Scientist: The target is a LysR family transcriptional regulator from Hyphomicrobiales, possibly just one domain of it: MLIHDLQHFIVLARERNFIRAAEACNVTKAVVETSICDLEKYLEAPLISTRSSPVTLTARGEKALLWARKIIDEYEMMQAELSRTRRQ

The starting nanobody, numbered sequentially along the chain, is: QVQLQESGGGLVQPGGSLRLSCAASGSISRYGDVGWYRQAPGKQREPVAISTVNGPNKYAEPVKGRFTISRDNAQNKVYLQMNSLKPEDTAVYYCWLYRRLLYLESWGQGTQVTVSS

Folding the sequences together gives this model.
């Protein structure tokens, strides 16, 4: 799911390590790798430059990270709004 | 990543009250969980009060009815009103924010609360 792929990408960029990113997300390393692969296919762009630690991003990866953060921010705001409405 | 600064701790007599405040350096509206943990000498850090966006506030059993958490997204602050304080409440109190979708915790440096006669 695209939201999960964006989450894993952001966490990978923060941790700069696939194993630590997987641990932070409570998933396997293979799941994080699949998420990055799927995201790169969807965006038709390589996002990761160096896959060994420390993980580094391509120039397109850095731009995608900025937008991924914005998308996740808006998704969190939508969830918060709908929860507040449901309680009323 | 926001930075957190607690205030309002101090020395108080049993039965007294304190209000802890946590100021964040940026927006807290994206944090689904905000709260307070405490650590007494020789003990592990434990949750005290958590405000969630998707449900009622949660309190540790020893503080239910005495402590009230509140959240001010507009001012980027989290509060803990502590009433009927007991010596057992003596601890360092830590502000805590959690972004669920990013698995990201943010912690303050802590403020000492001491309850003694």
């Amino acid at each position: 799911m695209l939201i999960h792929d964006l989450q894993h990408f952001i966490v990978l960029a923060r941790e700069r390590n696939f194993i630590r990113a997987a641990e932070a997300c409570n998933v396997t390393k293979a799941v994080v790798e699949t998420s990055i692969c799927d995201l790169e296919k969807y965006l038709e762009a390589p996002l990761i430059s160096t896959r060994s630690s420390p993980v580094t991003l391509t120039a397109r990866g850095e731009k995608a990270l900025l937008w991924a953060r914005k998308i996740i921010d808006e998704y969190e705001m939508m969830q918060a709004e709908l929860s507040r409405t449901r309680r009323q | 990543q926001v930075q957190l600064q607690e205030s309002g701790g101090g020395l108080v007599q049993p039965g007294g009250s304190l209000r802890l405040s946590c100021a964040a350096s940026g927006s807290i509206s994206r944090y689904g969980d905000v709260g307070w943990y405490r650590q007494a000498p020789g003990k592990q850090r434990e949750p005290v009060a958590i405000s969630t966006v998707n449900g009622p506030n949660k309190y540790a059993e020893p503080v239910k009815g005495r402590f009230t958490i509140s959240r001010d997204n507009a001012q980027n602050k989290v509060y803990l009103q502590m009433n009927s304080l007991k010596p057992e409440d003596t601890a360092v109190y830590y502000c805590w924010l959690y972004r669920r979708l990013l698995y990201l915790e943010s912690w303050g440096q802590g403020t000492q609360v001491t309850v003694s006669s």

Colleague: All structures and binding effects here are computed, and would take experiments to confirm.

Scientist: Take the nanobody's asparagine 54 to leucine, in CDR2. Better binder, worse, or equivalent?

Colleague: The starting design has no reliable pose, so Asn54 has no known contacts. The prediction is a worse binder. The mutant doesn't settle on the target either, so the start remains the parent sequence.

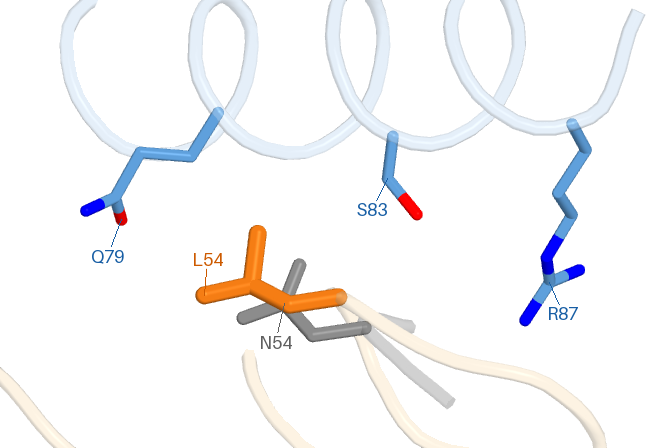
Asparagine 54 to leucine, with the old side chain gray, the new one orange, and target Gln79, Ser83 and Arg87 blue. Only one of the repeated predictions is pictured each time, with dashes for its possible hydrogen bonds; the description keeps to bonds found in a majority of the models.

Scientist: What about arginine 30 to threonine in CDR1, proline 56 to glycine in CDR2 and leucine 101 to tryptophan in CDR3? Tighter, looser, or the same?

Colleague: Looser, by prediction. Glycine can make a loop floppier, but no contacts are available to explain this.

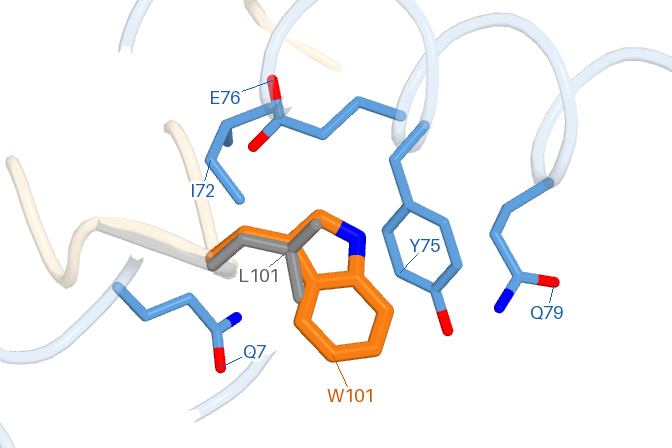
Leucine 101 to tryptophan, with target Gln7, Ile72, Tyr75 and Glu76.

Scientist: Imagine only arginine 30 to serine and tyrosine 103 to proline, in CDR3. How would affinity compare?

Colleague: Lower predicted affinity than the parent sequence. Proline restricts the backbone, though either swap could be responsible.

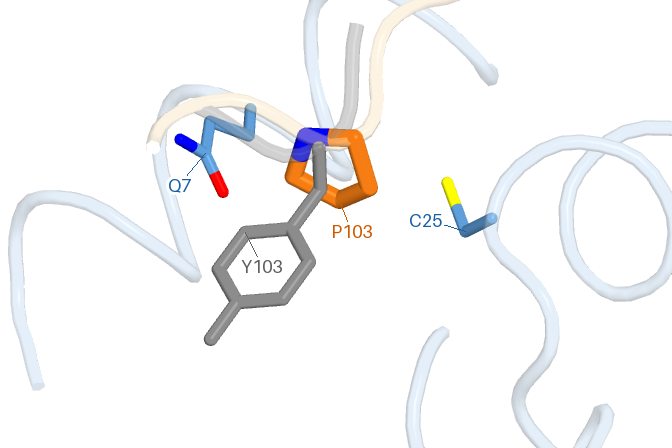
Tyrosine 103 to proline, the old binder overlaid on the new pose, with target Gln7 and Cys25.

Scientist: Is a mutant with asparagine 54 to tyrosine, leucine 101 to histidine and leucine 104 to aspartate predicted to bind more strongly?

Colleague: No, more weakly. CDR3 gives up two hydrophobic side chains, which might matter, but the placement stays uncertain.

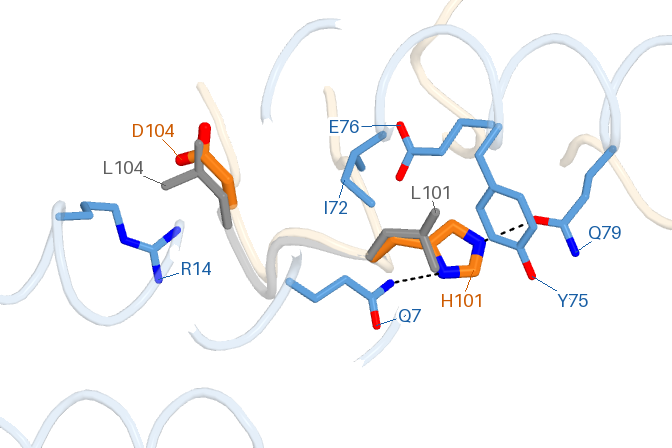
Leucine 101 to histidine and leucine 104 to aspartate, with target Gln7, Arg14, Ile72 and Tyr75.

Scientist: Does leucine 101 to tyrosine alone leave binding better or worse?

Colleague: Neither; predicted binding is about equal. This ring alone isn't enough to fix a pose, and the parent sequence stays.

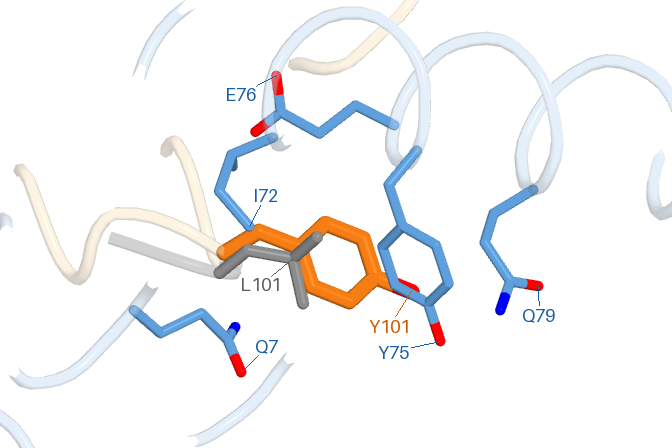
Leucine 101 to tyrosine, with target Gln7, Ile72, Tyr75 and Glu76.

Scientist: Evaluate asparagine 54 to tyrosine, leucine 102 to arginine and tyrosine 103 to histidine.

Colleague: A worse binder, as modelled. CDR3 becomes more polar, but without a dependable pose I can't assign a cause.

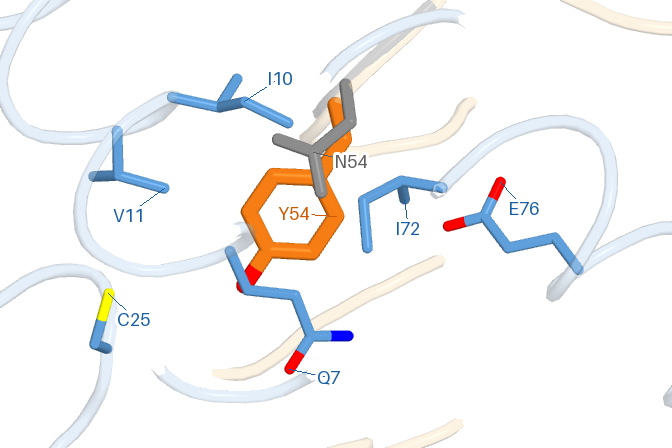
Asparagine 54 to tyrosine, the old binder overlaid on the new pose, with target Gln7, Ile10, Val11 and Ile72.

Scientist: Your verdict on glycine 55 to isoleucine, proline 56 to arginine and leucine 104 to valine?

Colleague: Looser in the predictions, again with no clear placement. Glycine and proline often shape turns, so CDR2 may be disturbed.

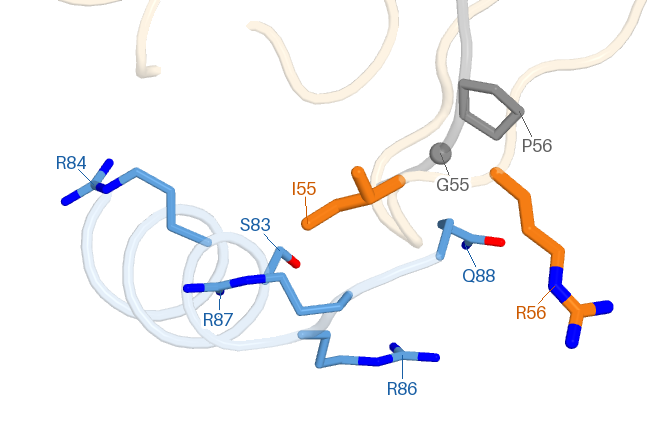
Glycine 55 to isoleucine and proline 56 to arginine, with target Ser83, Arg84, Arg86 and Arg87.

Scientist: Suppose we take threonine 52 to methionine in CDR2 and arginine 99 to glutamate in CDR3. What happens to affinity?

Colleague: It's predicted to fall. Position 99 reverses charge, which could hurt near acidic target residues, but the pose is unresolved.

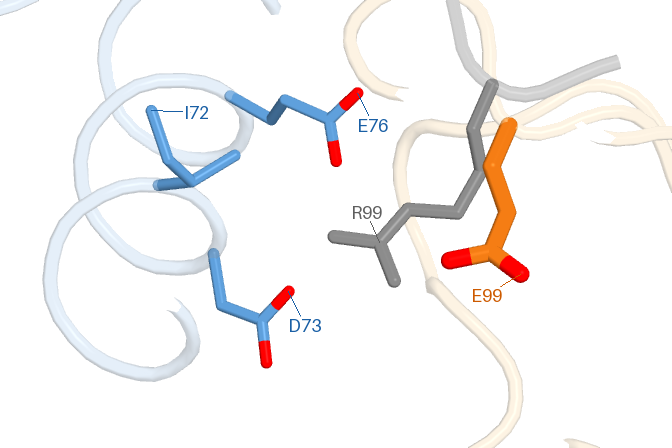
Arginine 99 to glutamate, with target Ile72, Asp73 and Glu76.

Scientist: Would valine 53 to lysine with leucine 104 to tryptophan bind more strongly?

Colleague: No, predicted binding is weaker. Both side chains grow, with no trustworthy contacts to show for it.

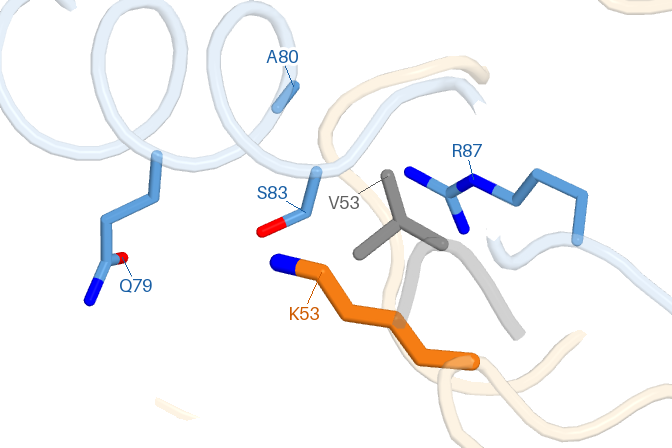
Valine 53 to lysine, with target Gln79, Ala80, Ser83 and Arg87.

Scientist: Better or worse with valine 53 to arginine and tyrosine 103 to proline?

Colleague: Worse, as computed, and still unplaced. A positive charge at 53 and proline at 103 have each appeared in weaker mutants before, but never alone.

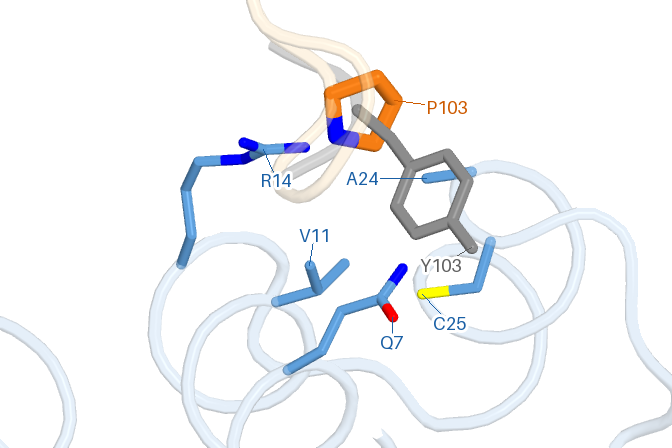
Tyrosine 103 to proline, with target Val11, Arg14, Ala24 and Cys25.

Scientist: How do you rate arginine 30 to tyrosine, valine 53 to serine and leucine 104 to asparagine?

Colleague: A worse predicted binder, with no firm pose to say why. The parent sequence is still the start.

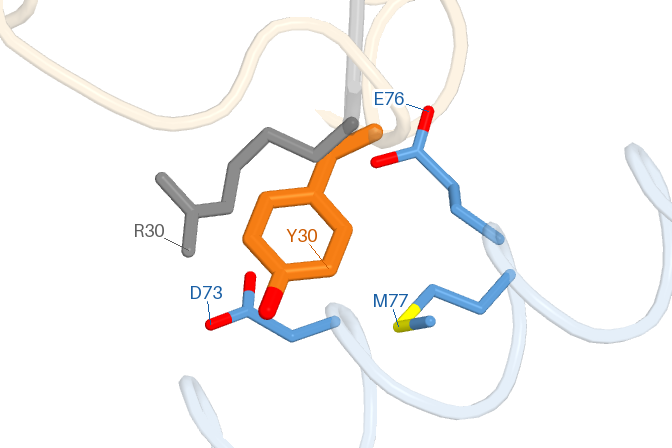
Arginine 30 to tyrosine, with target Asp73, Glu76 and Met77.

Scientist: Isoleucine 28 to tyrosine in CDR1, with leucine 101 to phenylalanine: tighter, looser, or the same?

Colleague: Neither old residue has defined contacts. The prediction is tighter, and this becomes the parent sequence. A pose now emerges: the binder's Phe101 rests against the target's Tyr75, Glu76 and Gln79, and its backbone hydrogen-bonds to Gln7. The binder's Tyr28 grazes target Asp73. The phenyl ring may anchor CDR3 against the helices, but neither swap is isolated.

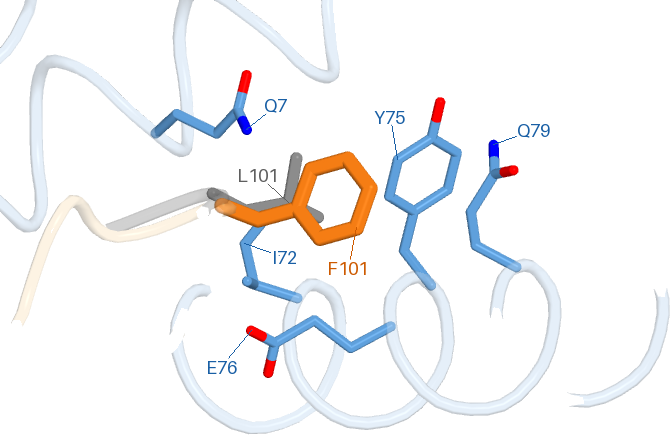
Leucine 101 to phenylalanine, with target Gln7, Tyr75, Glu76 and Gln79.

Scientist: Picture that parent with valine 53 to leucine, asparagine 54 to glycine and phenylalanine 101 to leucine. How does affinity compare?

Colleague: Beforehand, Val53 lies against target Ala80, Asn54 brushes Ser83, and Phe101 sits as just described. Predicted affinity is comparable, so the parent sequence stays. The pose shifts: Leu53 reaches target Glu76, Met77 and Ala80, while Gly54 skims Ala80 and Arg84. Leu101 keeps the Gln7 bond and meets Ile72, Tyr75 and Glu76. The binder's Arg30 loses a backbone hydrogen bond to target Arg84. Gains and losses may cancel, and a ring at 101 seems not to be essential.

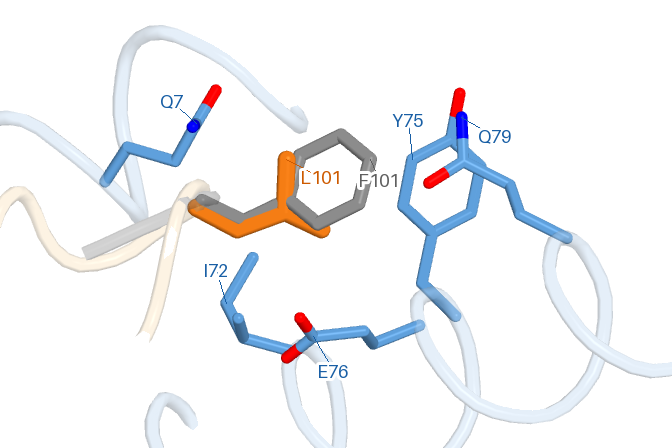
Phenylalanine 101 to leucine, with target Gln7, Ile72, Tyr75 and Glu76.

Scientist: Is tyrosine 31 to isoleucine in CDR1, with valine 53 to isoleucine and leucine 104 to glutamate, expected to bind more strongly?

Colleague: In the parent sequence, Tyr31 leans on target Glu76 and Met77, Val53 on Ala80, and Leu104 on Arg14. Yes, predicted binding is stronger, and all three carry forward. Ile31 keeps both partners, Ile53 only grazes Ala80, and Glu104 forms a salt bridge with target Arg69. Elsewhere, the binder's Ser27 picks up Met77, and Phe101 trades Gln79 for packing against Gln7 and Ile72. The charge pair is a plausible contributor, although the similarly acidic Asp104 belonged to a weaker mutant with different companions.

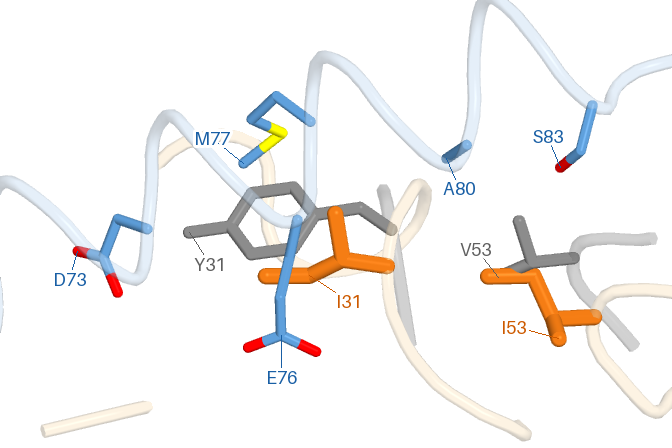
Tyrosine 31 to isoleucine and valine 53 to isoleucine, with target Glu76, Met77 and Ala80.

Scientist: Do isoleucine 53 to tyrosine and phenylalanine 101 to valine leave it better or worse?

Colleague: Ile53 hardly reaches target Ala80, whereas Phe101 nestles among Ile3, His4, Gln7, Ile72, Tyr75 and Glu76. The mutant is predicted to be worse, so it's dropped. Tyr53 hydrogen-bonds to the target backbone at Gln79 and Ala80. Val101 retains the Gln7 bond but packs only against Ile72, Tyr75 and Glu76. The pose moves, costing the binder's Ser27 its Met77 contact and Tyr28 its packing and hydrogen bond with Asp73. Valine may underfill the site, or Tyr53 may pull the binder out of position.

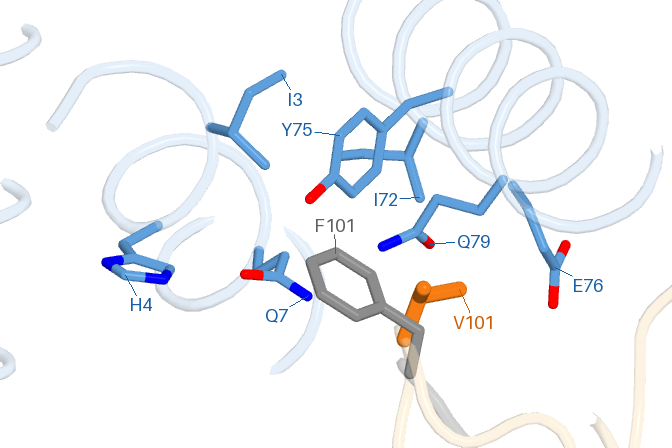
Phenylalanine 101 to valine, with target Ile3, His4, Gln7, Ile72 and Tyr75.

Scientist: Evaluate glycine 32 to alanine, in CDR1.

Colleague: Gly32 has no consistent target contact. The mutant is a better predicted binder and becomes the parent sequence. Ala32 has no consistent contact either, so contacts don't explain the gain. Alanine allows fewer backbone shapes and may steady the loop.

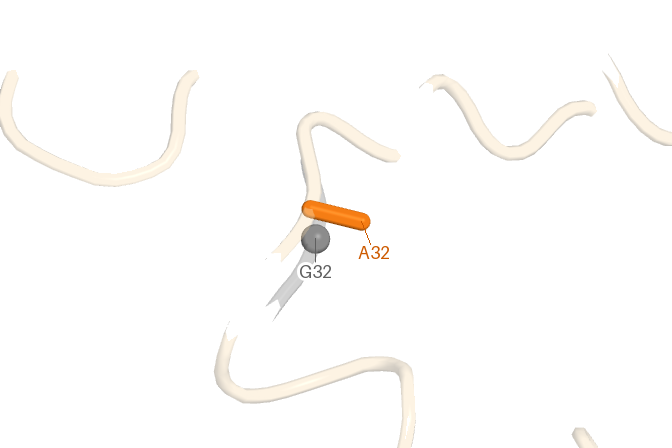
Glycine 32 to alanine, with no target residue near enough to draw.

Scientist: And your verdict on serine 29 to valine, arginine 30 to lysine and tyrosine 103 to threonine?

Colleague: Ser29 makes no lasting contact, and Arg30 brushes target Ala80 and Glu81. Tyr103 lies on Ala24 and Cys25, bonds to the Cys25 backbone, and uses its own backbone to bond to Arg14. The prediction is tighter, and all three are kept. Val29 still has no steady partner, while Lys30 settles against target Met77. Thr103 gives up Ala24 and Cys25 but adds a side-chain hydrogen bond to Arg14 alongside the backbone one. That firmer hold may help, as may lysine's carbon chain lying on methionine.

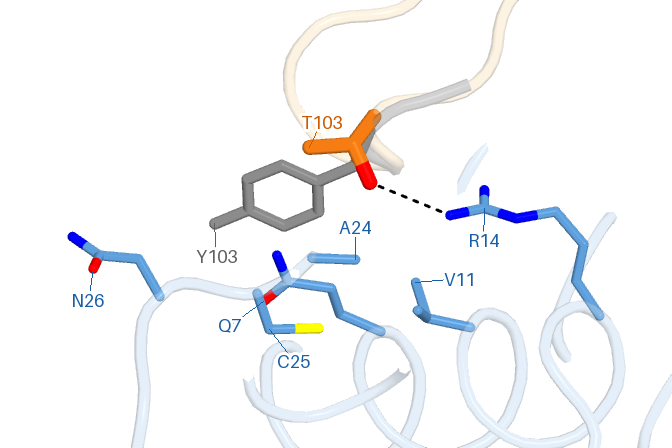
Tyrosine 103 to threonine, with target Arg14, Ala24 and Cys25.

Scientist: Imagine isoleucine 31 to aspartate, isoleucine 53 to tryptophan and phenylalanine 101 to leucine. How would affinity compare?

Colleague: Ile31 rests on target Glu76 and Met77, Ile53 has no stable contact, and Phe101 occupies the same site between Ile3 and Tyr75. Predicted affinity is far lower, and no reliable pose survives. I suspect Asp31, which would put a negative charge beside Glu76 and remove hydrophobic packing. Leu101 was tolerated earlier, but neither it nor the bulky Trp53 can be cleared.

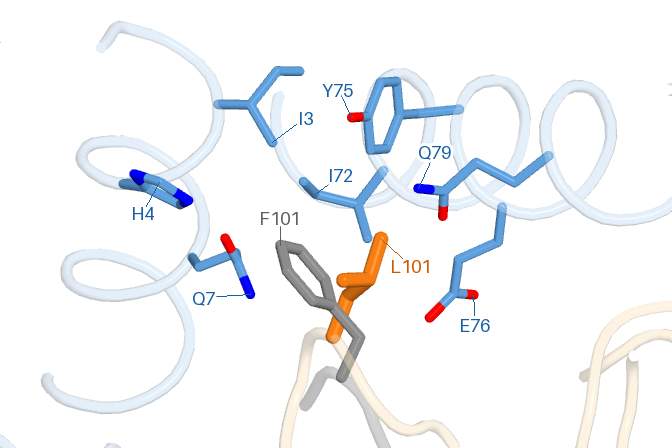
Phenylalanine 101 to leucine, with target Ile3, His4, Gln7, Ile72 and Tyr75.

Scientist: Which design is best overall?

Colleague: The parent sequence of that mutant, carrying Tyr28, Val29, Lys30, Ile31, Ala32, Ile53, Phe101, Thr103 and Glu104. It's predicted to bind far better than the start, with moderate confidence in the interface: QVQLQESGGGLVQPGGSLRLSCAASGSYVKIADVGWYRQAPGKQREPVAISTINGPNKYAEPVKGRFTISRDNAQNKVYLQMNSLKPEDTAVYYCWLYRRFLTEESWGQGTQVTVSS

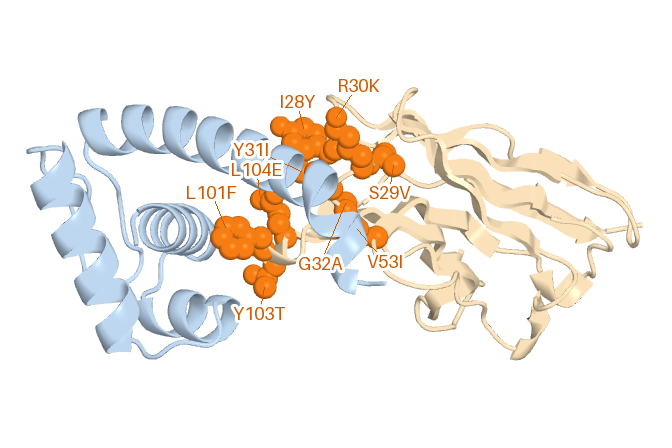
The final complex, target pale blue and binder pale orange, with side chains that differ from the start as orange spheres.

Scientist: So what does this target want from a binder?

Colleague: The predictions favor CDR3 and CDR1 lying against its helices. In CDR3, they favor a large hydrophobic residue at 101, with phenylalanine reaching Ile3 and His4 as well as Ile72 and Tyr75. The binder's Leu102 covers target Ile10 and Ile72, and its backbone joins the small hydroxyl-bearing Thr103 in bonding to Arg14. Charges are largely complementary: the binder's Arg99 pairs with Asp73 and Glu76, despite sitting close to the like-charged Arg69, which Glu104 pairs with.

In CDR1, the favored arrangement has Tyr28 hydrogen-bonding to target Asp73 and joining Lys30 and Ile31 around Met77, with alanine rather than glycine at 32. The predictions argue against acids at 31 or 99, valine at 101, proline at 103, and bulky aromatics or positive charges at 53. Each of those came with other swaps, so those cautions are tentative.